# Interface mutations in an Fv designed against an Anaeromyxobacter nucleoside phosphorylase

The starting design was an antibody Fv set against strands and loops of pyrimidine/purine nucleoside phosphorylase from Anaeromyxobacter sp.

Target sequence: MNDRPRPCSNPAMLKHNTYFEGGVQSVGFERNGRRHTVGVVDAGEFHFATDAAERMTVVSGELWAKLPGEAAFRPFASGTVFEVPAKSGFEVKALAPAAYLCEFL

Starting design: VH: QVQLVQSGAEVKKPGASVKVSCKASGYTFTDYFINWVRQAPGQGLEWMGDIFFATDYKQYDKKFQGRVTMTRDTSISTAYMELSRLRSDDTAVYYCARFGAVMISSRNGGVWGQGTTVTVSS VL: DIQMTQSPSFLSASVGDRVTITCRASQGISGFLAWYQQKPEKAPKRLIYAASYLASGVPSRFSGSGSGTEFTLTISSLQPEDFATYYCQQLLSDPTTFGQGTKLEIK

Here is the predicted structure of the unmutated complex.
Amino acid sequence: MNDRPRPCSNPAMLKHNTYFEGGVQSVGFERNGRRHTVGVVDAGEFHFATDAAERMTVVSGELWAKLPGEAAFRPFASGTVFEVPAKSGFEVKALAPAAYLCEFL
Amino acid sequence: QVQLVQSGAEVKKPGASVKVSCKASGYTFTDYFINWVRQAPGQGLEWMGDIFFATDYKQYDKKFQGRVTMTRDTSISTAYMELSRLRSDDTAVYYCARFGAVMISSRNGGVWGQGTTVTVSS
Amino acid sequence: DIQMTQSPSFLSASVGDRVTITCRASQGISGFLAWYQQKPEKAPKRLIYAASYLASGVPSRFSGSGSGTEFTLTISSLQPEDFATYYCQQLLSDPTTFGQGTKLEIK
């Protein structure tokens, strides 16, 4: 449907999203019929829910994520990818700002 | 700015329950974890669990699983920790806290409530 | 669970001394470590987050270092108000865990 807490109001405009008191910020867009966001996670701990399945690519820095069914956080360095199922969620920790691309599948 | 204010001291008998409240002020956002930590007299800090304020997502330490219930009421910005079947070794100061640096500044992390003394006397 | 072991458990030092407290994690925690100061009858106060970053309002005589399993809190010139108990906390793995504490006495 929409990107997480903020609905798209005009498909011709870039969508700015802010979560966690500004600790996560992203810009959403569509490409080839698929919704994307490019975002930055500040240092901290975050919990994300998923509606659609998501493919997360770390663009700059490092994210630690605990994925569904896993007991521990794993590090994801720049250039690495992980996927989260629809109707699920994941936890993320970062020691410093990190950038990502999210593709809604 | 950001404050966590807890309910007052409690005296309980073994077998009873206690419910401690933690009211957050200074922010309108709900995207944060409230953690519960206790400290027995003369002892160190022991994490009990946390709750994500916006969605009620929660985790309990295995030591307290089955005895602890963490809840929150977003309309009054208040988190609760209830511990049941109390015993004398549950006597402690109970803290609520926001850990870690989440958000714009380091001021938002490391905020602790003033503590709530719970005494369980047989 | 990740066990955090502090040393020393007790420390006595004079005003002006350089004081070092160490914390060892039972397995790697990257830099997910915080340091706290706790005075009697008070809640803990965060000094350091992410192993080496000074928390807001904390005097610059406090510093943190380390990564992986070995971490250090240093007070470069001890002041009378630094009498307290100090704790480390790992924030990588659930449950988050604290060291047993280091009680610092000023002479």
């Amino acid at each position: 449907m929409n990107d997480r807490p903020r609905p798209c109001s005009n498909p011709a405009m870039l969508k700015h999203n802010t979560y966690f008191e500004g600790g996560v910020q992203s810009v959403g867009f569509e490409r080839n019929g698929r919704r994307h966001t490019v975002g930055v996670v500040d240092a901290g701990e975050f919990h994300f829910a998923t509606d659609a399945a998501e493919r997360m690519t770390v663009v700059s820095g490092e994210l630690w994520a605990k994925l569904p069914g896993e007991a521990a956080f794993r590090p994801f360095a720049s250039g690495t990818v992980f996927e989260v199922p629809a109707k699920s969620g994941f936890e993320v920790k970062a020691l410093a700002p990190a950038a990502y691309l999210c593709e809604f599948l | 700015q950001v404050q966590l204010v807890q309910s007052g001291a409690e005296v309980k008998k073994p077998g009873a329950s206690v419910k401690v409240s933690c009211k957050a002020s200074g922010y309108t956002f709900t995207d944060y974890f409230i953690n519960w930590v206790r400290q027995a007299p003369g002892q160190g800090l022991e994490w009990m669990g946390d709750i994500f304020f916006a969605t009620d997502y929660k985790q309990y330490d295995k030591k307290f699983q089955g005895r602890v219930t963490m809840t929150r009421d977003t309309s009054i910005s208040t988190a609760y920790m209830e511990l049941s079947r109390l015993r004398s070794d549950d006597t402690a100061v109970y803290y609520c806290a926001r850990f870690g640096a989440v958000m714009i500044s380091s001021r938002n992390g490391g905020v602790w409530g003033q503590g709530t003394t719970v005494t369980v006397s047989s | 669970d990740i066990q955090m072991t502090q040393s020393p458990s007790f420390l006595s030092a004079s005003v002006g001394d350089r004081v070092t407290i160490t914390c060892r994690a039972s397995q790697g925690i990257s830099g997910f470590l915080a340091w706290y100061q706790q005075k009697p009858e008070k809640a803990p106060k965060r000094l350091i987050y992410a192993a080496s970053y000074l928390a807001s309002g904390v005097p610059s005589r406090f510093s943190g270092s380390g990564s992986g399993t070995e971490f250090t809190l240093t007070i470069s010139s001890l002041q009378p108000e630094d009498f307290a108990t100090y704790y480390c906390q790992q924030l990588l793995s659930d449950p988050t865990t604290f060291g047993q504490g280091t009680k610092l006495e000023i002479k």

Binder residues are prefixed VH or VL and numbered sequentially along each chain; unprefixed residues belong to the target. The VH loops covered F20, E21, F46 and H47, with VH Y57 hydrogen-bonded to E91. The VL loops lay against W64, K93 and L95, and VL D94 formed a salt bridge with K66. All structures were modelled, so every binding effect is a prediction rather than a measurement.

## The CDR3 loops and CDR-H2

VH V102S slightly strengthened the predicted interaction and entered the working design. This CDR-H3 valine had rested on F46, whereas serine only grazed A43 and G44. The contacts did not explain the gain.

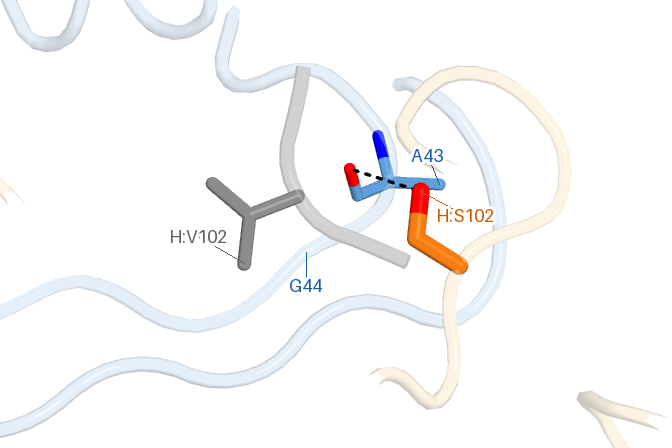
VH V102S near target A43 and G44 (blue), with the old side chain (gray) laid onto the pose of the new (orange). Here and below, any dashes link polar atoms that lie close in one sampled model; the text goes by what most predictions agree on, which may be fewer bonds.

VL D94T was predicted to reduce affinity. The CDR-L3 aspartate had paired with K66 despite the like charge of nearby E91, and neutral threonine scarcely reached the lysine. In this background, the salt bridge apparently outweighed the repulsion.

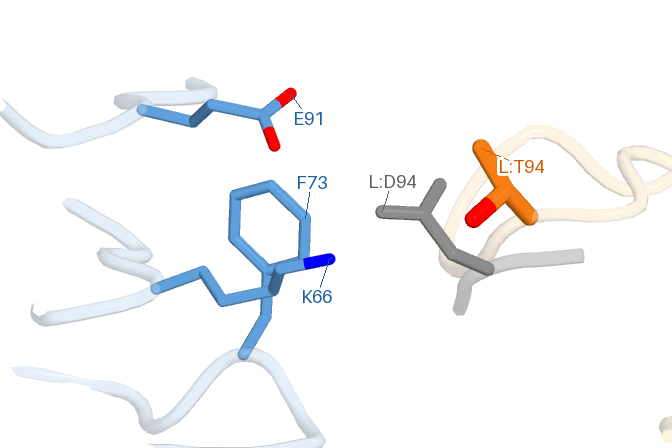
VL D94T with target K66, F73 and E91.

When VH F52Y was put into CDR-H2, predicted affinity fell slightly. Phenylalanine had packed against F20 and H47, but tyrosine only brushed them. The pose shifted, and VH F33 and VH Y57 lost their packing on H47, suggesting that the added hydroxyl fitted poorly.

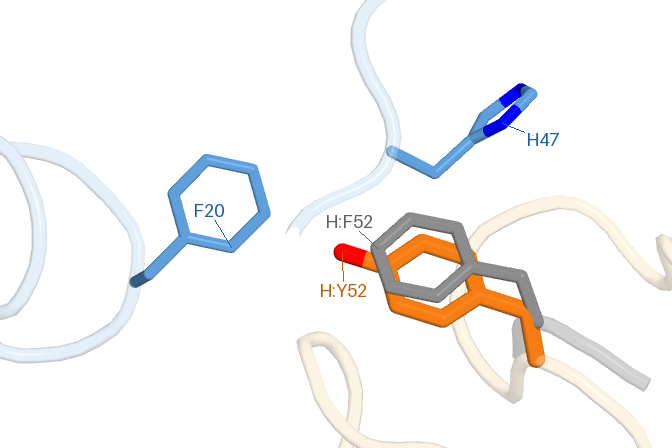
VH F52Y with target F20 and H47.

VH D31S + VH Y57R + VH S102V yielded a looser predicted binder. VH S31 kept the F20 contact, and the restored valine met F20 and E21. VH R57 traded tyrosine's packing and hydrogen bond for a salt bridge to E91, close to positive K66. The pose moved and VH F33 and VH F52 left H47, a plausible cost that could not be assigned to one mutation.

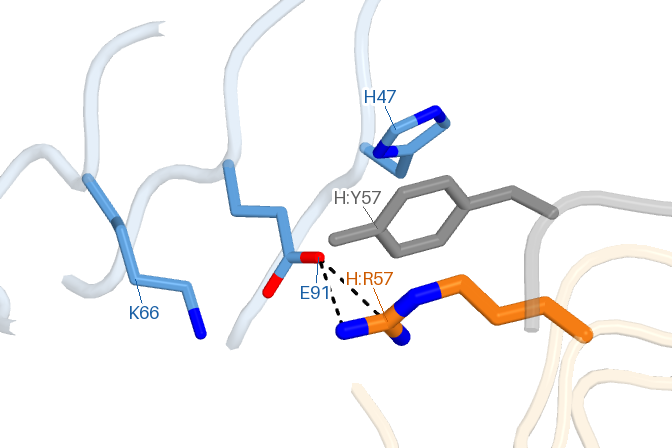
VH Y57R with target H47, K66 and E91.

VH I104R + VL L91E + VL D94Q left an about equally good predicted binder. VH R104 replaced packing on D42 with a salt bridge, and VL E91 paired with K93, though near negative E45. VL Q94 gave up K66 for A71, and in the shifted pose VH F52 lost F20 and H47. Gains and losses may have cancelled, and the variant was set aside.

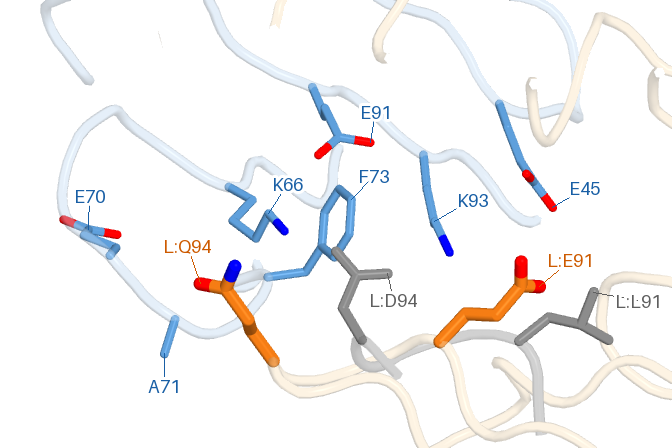
VL L91E + VL D94Q with target E45, K66, A71, E91 and K93.

## Around target E21, D42 and K93

When VH D31S + VH A101L + VH M103R was introduced, predicted binding improved, and all three were carried forward. In CDR-H3, VH L101 packed on G44 where alanine had only skimmed E45, and VH R103 replaced a marginal methionine contact with a salt bridge to D42. In CDR-H1, VH S31 stayed on F20. Fuller packing and a better charge match to this acidic surface may both have helped.

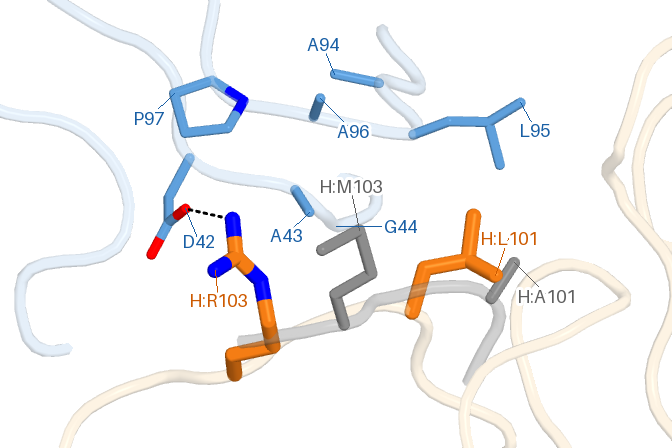
VH A101L + VH M103R with target D42, A43, G44 and L95.

VL T96Y strengthened the predicted interaction and joined the working design. Threonine had made no lasting target contact, whereas the longer tyrosine reached from CDR-L3 to hydrogen-bond with K93. VH T28 also gained hydrogen bonds to E21, so part of the benefit may have been indirect.

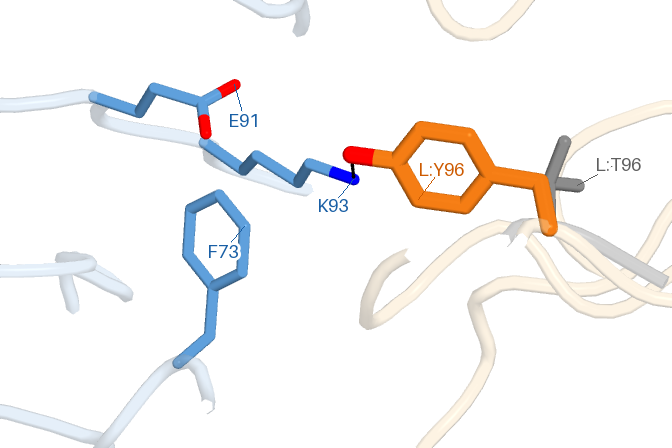
VL T96Y with target F73, E91 and K93.

VH L101F + VH G109K was computed to be roughly affinity-neutral and was not kept. Leucine had contacted G44, E45 and K93; phenylalanine covered A43, G44 and L95 and made a backbone hydrogen bond to G44, seemingly an even trade. Neither residue at VH 109 engaged the target steadily.

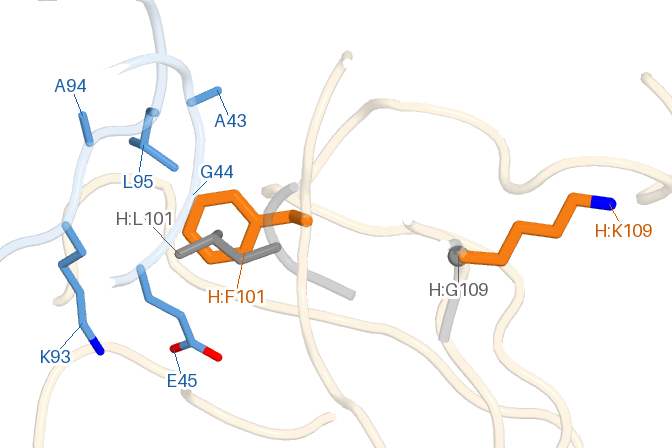
VH L101F + VH G109K with target A43, G44, E45, K93 and L95.

When VH S31D restored the original aspartate, predicted affinity fell. Both side chains lay on F20, but the carboxylate sat near E21, with which VH T28 lost some contacts. Charge repulsion was the likely cause, and the reversion indicated that serine contributed in its own right.

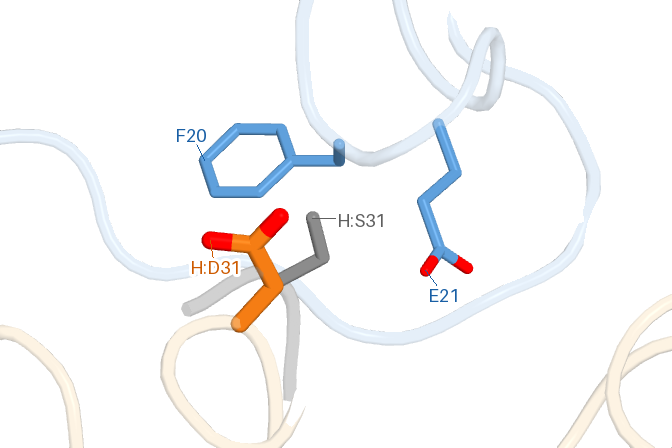
VH S31D with target F20 and E21.

## The VL contact patch and the surroundings of target H47

VL F32I yielded a predicted binder comparable to the working design and was not adopted. The CDR-L1 phenylalanine had spanned W64, K93 and L95, while isoleucine kept only W64. Hydrophobic contact with the tryptophan may have been sufficient.

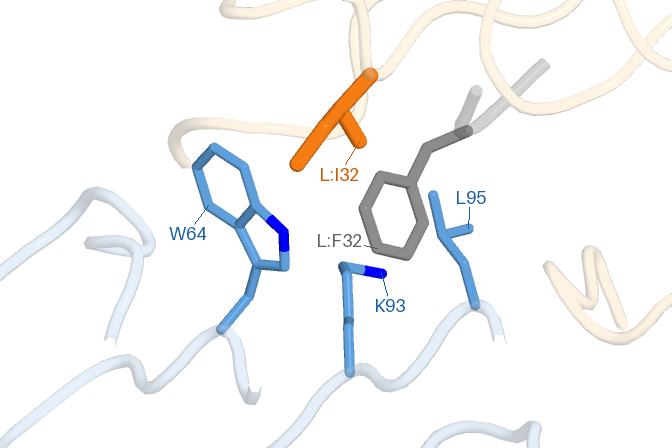
VL F32I with target W64, K93 and L95.

VH I104D + VL S93N left the Fv a stronger predicted binder and became the working design. VL N93 kept serine's hydrogen bond to the F73 backbone and added packing on A72. VH I104 had grazed D42, and the aspartate made no stable target contact, but nearby VH R107 now formed a salt bridge to D42 and lay against E21. Either mutation, or both, could have been responsible.

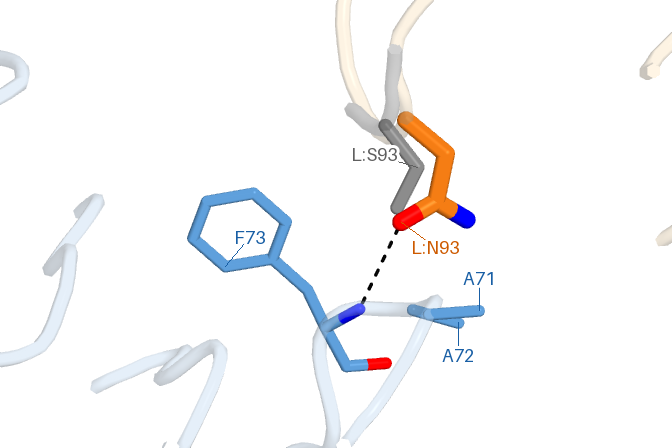
VL S93N with target A71, A72 and F73.

When VH T55S + VH Y57R was introduced into CDR-H2, predicted binding was essentially unchanged, and the pair was dropped. Serine lost threonine's hydrogen bond and most of its contact with H47. Arginine stayed on H47 and replaced tyrosine's hydrogen bond to E91 with a salt bridge, perhaps offsetting that loss despite the nearness of K66.

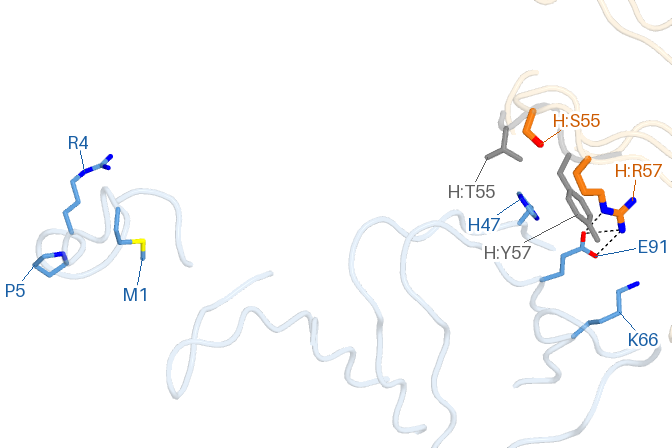
VH T55S + VH Y57R with target H47, K66 and E91.

VH F33Y + VH A54G + VH G110S made little difference to the predicted interaction and was not retained. VH Y33 kept the ring on E45 and F46 and exchanged packing on E91 for a hydrogen bond. VH G54 lost a faint F20 contact, and VH 110 had no steady partner either way. These modest changes were consistent with the outcome.

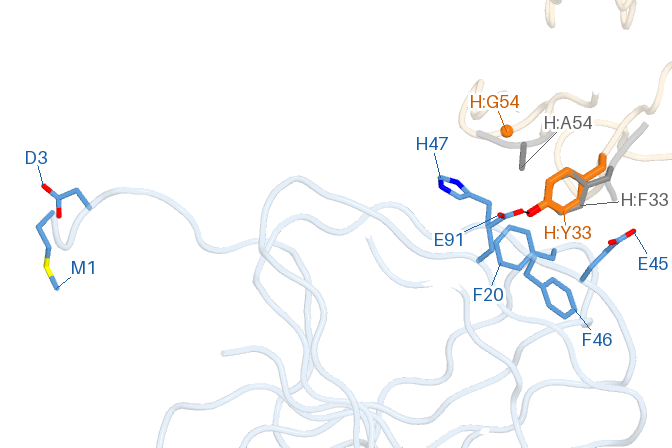
VH F33Y + VH A54G with target F20, E45, F46 and E91.

## The VL loops

VL I29V was predicted to be about affinity-neutral and was left out. Neither side chain at this CDR-L1 position held a target contact, which probably made the shortening tolerable, although VH S102 lost its packing on A43 and VL L92 on F73.

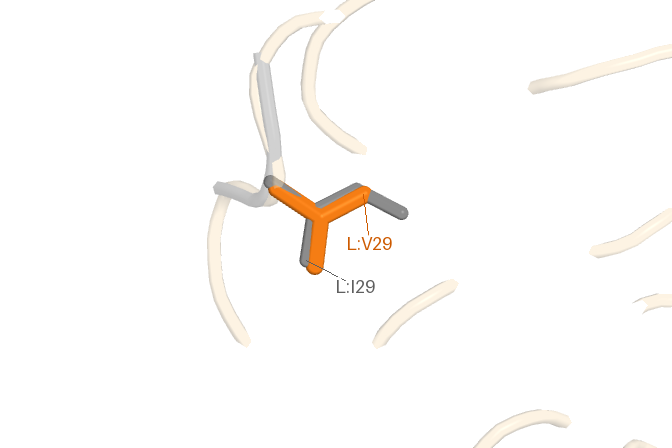
Close-up of VL I29V, with no target residue near enough to draw.

When VL A55D + VL D94T was put into the binder, predicted affinity fell. Threonine again gave up the K66 salt bridge, and VH F33 lost contact with F46. VL 55, in CDR-L2, had no consistent target contact as alanine or aspartate.

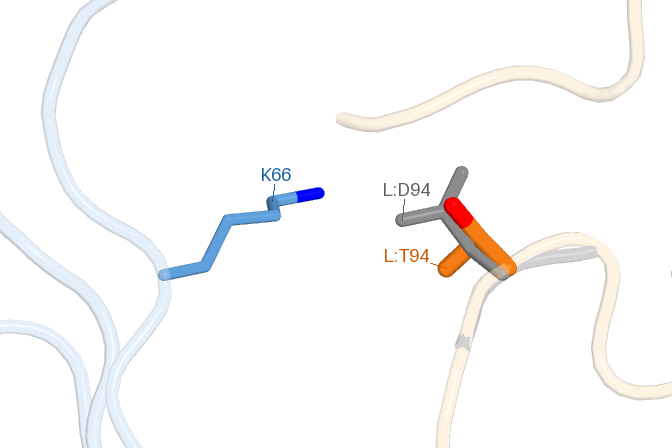
VL D94T from the double variant, with target K66.

VL D94T, applied alone to the same working design, yielded a roughly equivalent predicted binder and was not kept. The K66 salt bridge was lost, as was that between VH R107 and D42, while new CDR-H1 hydrogen bonds to E21 perhaps compensated. The cost of threonine thus seemed to depend on background. The comparison also implicated VL A55D, alone or in combination, in the preceding decline, for reasons the contacts did not reveal.

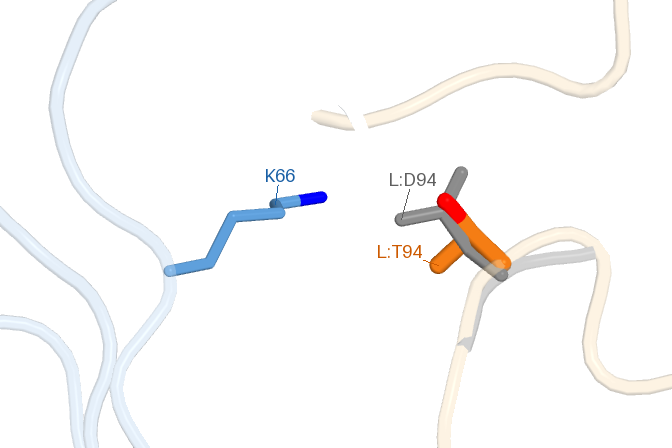
VL D94T alone, with target K66.

## The whole interface

The best design carried VH D31S + VH A101L + VH V102S + VH M103R + VH I104D + VL S93N + VL T96Y. It was predicted to bind far better than the starting design, and its interface was modelled with confidence.

Final design: VH: QVQLVQSGAEVKKPGASVKVSCKASGYTFTSYFINWVRQAPGQGLEWMGDIFFATDYKQYDKKFQGRVTMTRDTSISTAYMELSRLRSDDTAVYYCARFGLSRDSSRNGGVWGQGTTVTVSS VL: DIQMTQSPSFLSASVGDRVTITCRASQGISGFLAWYQQKPEKAPKRLIYAASYLASGVPSRFSGSGSGTEFTLTISSLQPEDFATYYCQQLLNDPYTFGQGTKLEIK

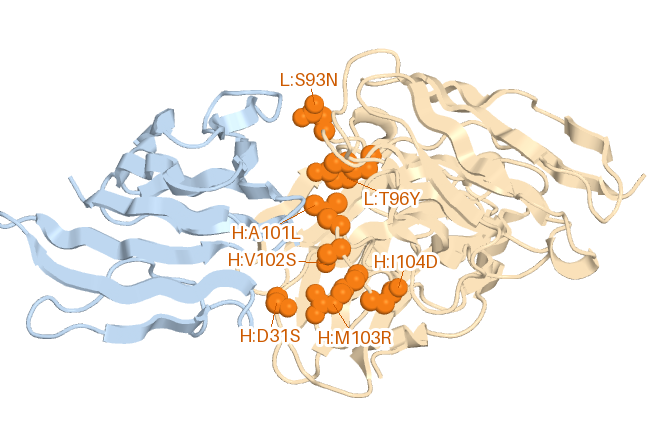
The final complex, with the target pale blue, the binder pale orange and side chains that differ from the start as orange spheres.

The predictions favored two largely aromatic patches: VH F33, VH F52 and VH Y57 over F20, F46 and H47, and VL F32 with VL L92 on W64, where isoleucine could stand in for the phenylalanine. Around these, they favored a small neutral residue at VH 31 beside E21 and a tyrosine at VL 96 able to reach K93, with a slight preference for serine at VH 102. Leucine at VH 101, asparagine at VL 93 and a CDR-H3 arginine facing D42 (finally VH R107) accompanied gains, but only in combined variants.

The predictions argued against an acid at VH 31, a hydroxyl on the VH 52 ring and possibly an acid at VL 55. Aspartate at VL 94, paired with K66, remained the safer choice, though it was not always needed. New salt bridges brought no net predicted gain in variants that also loosened the packing around H47.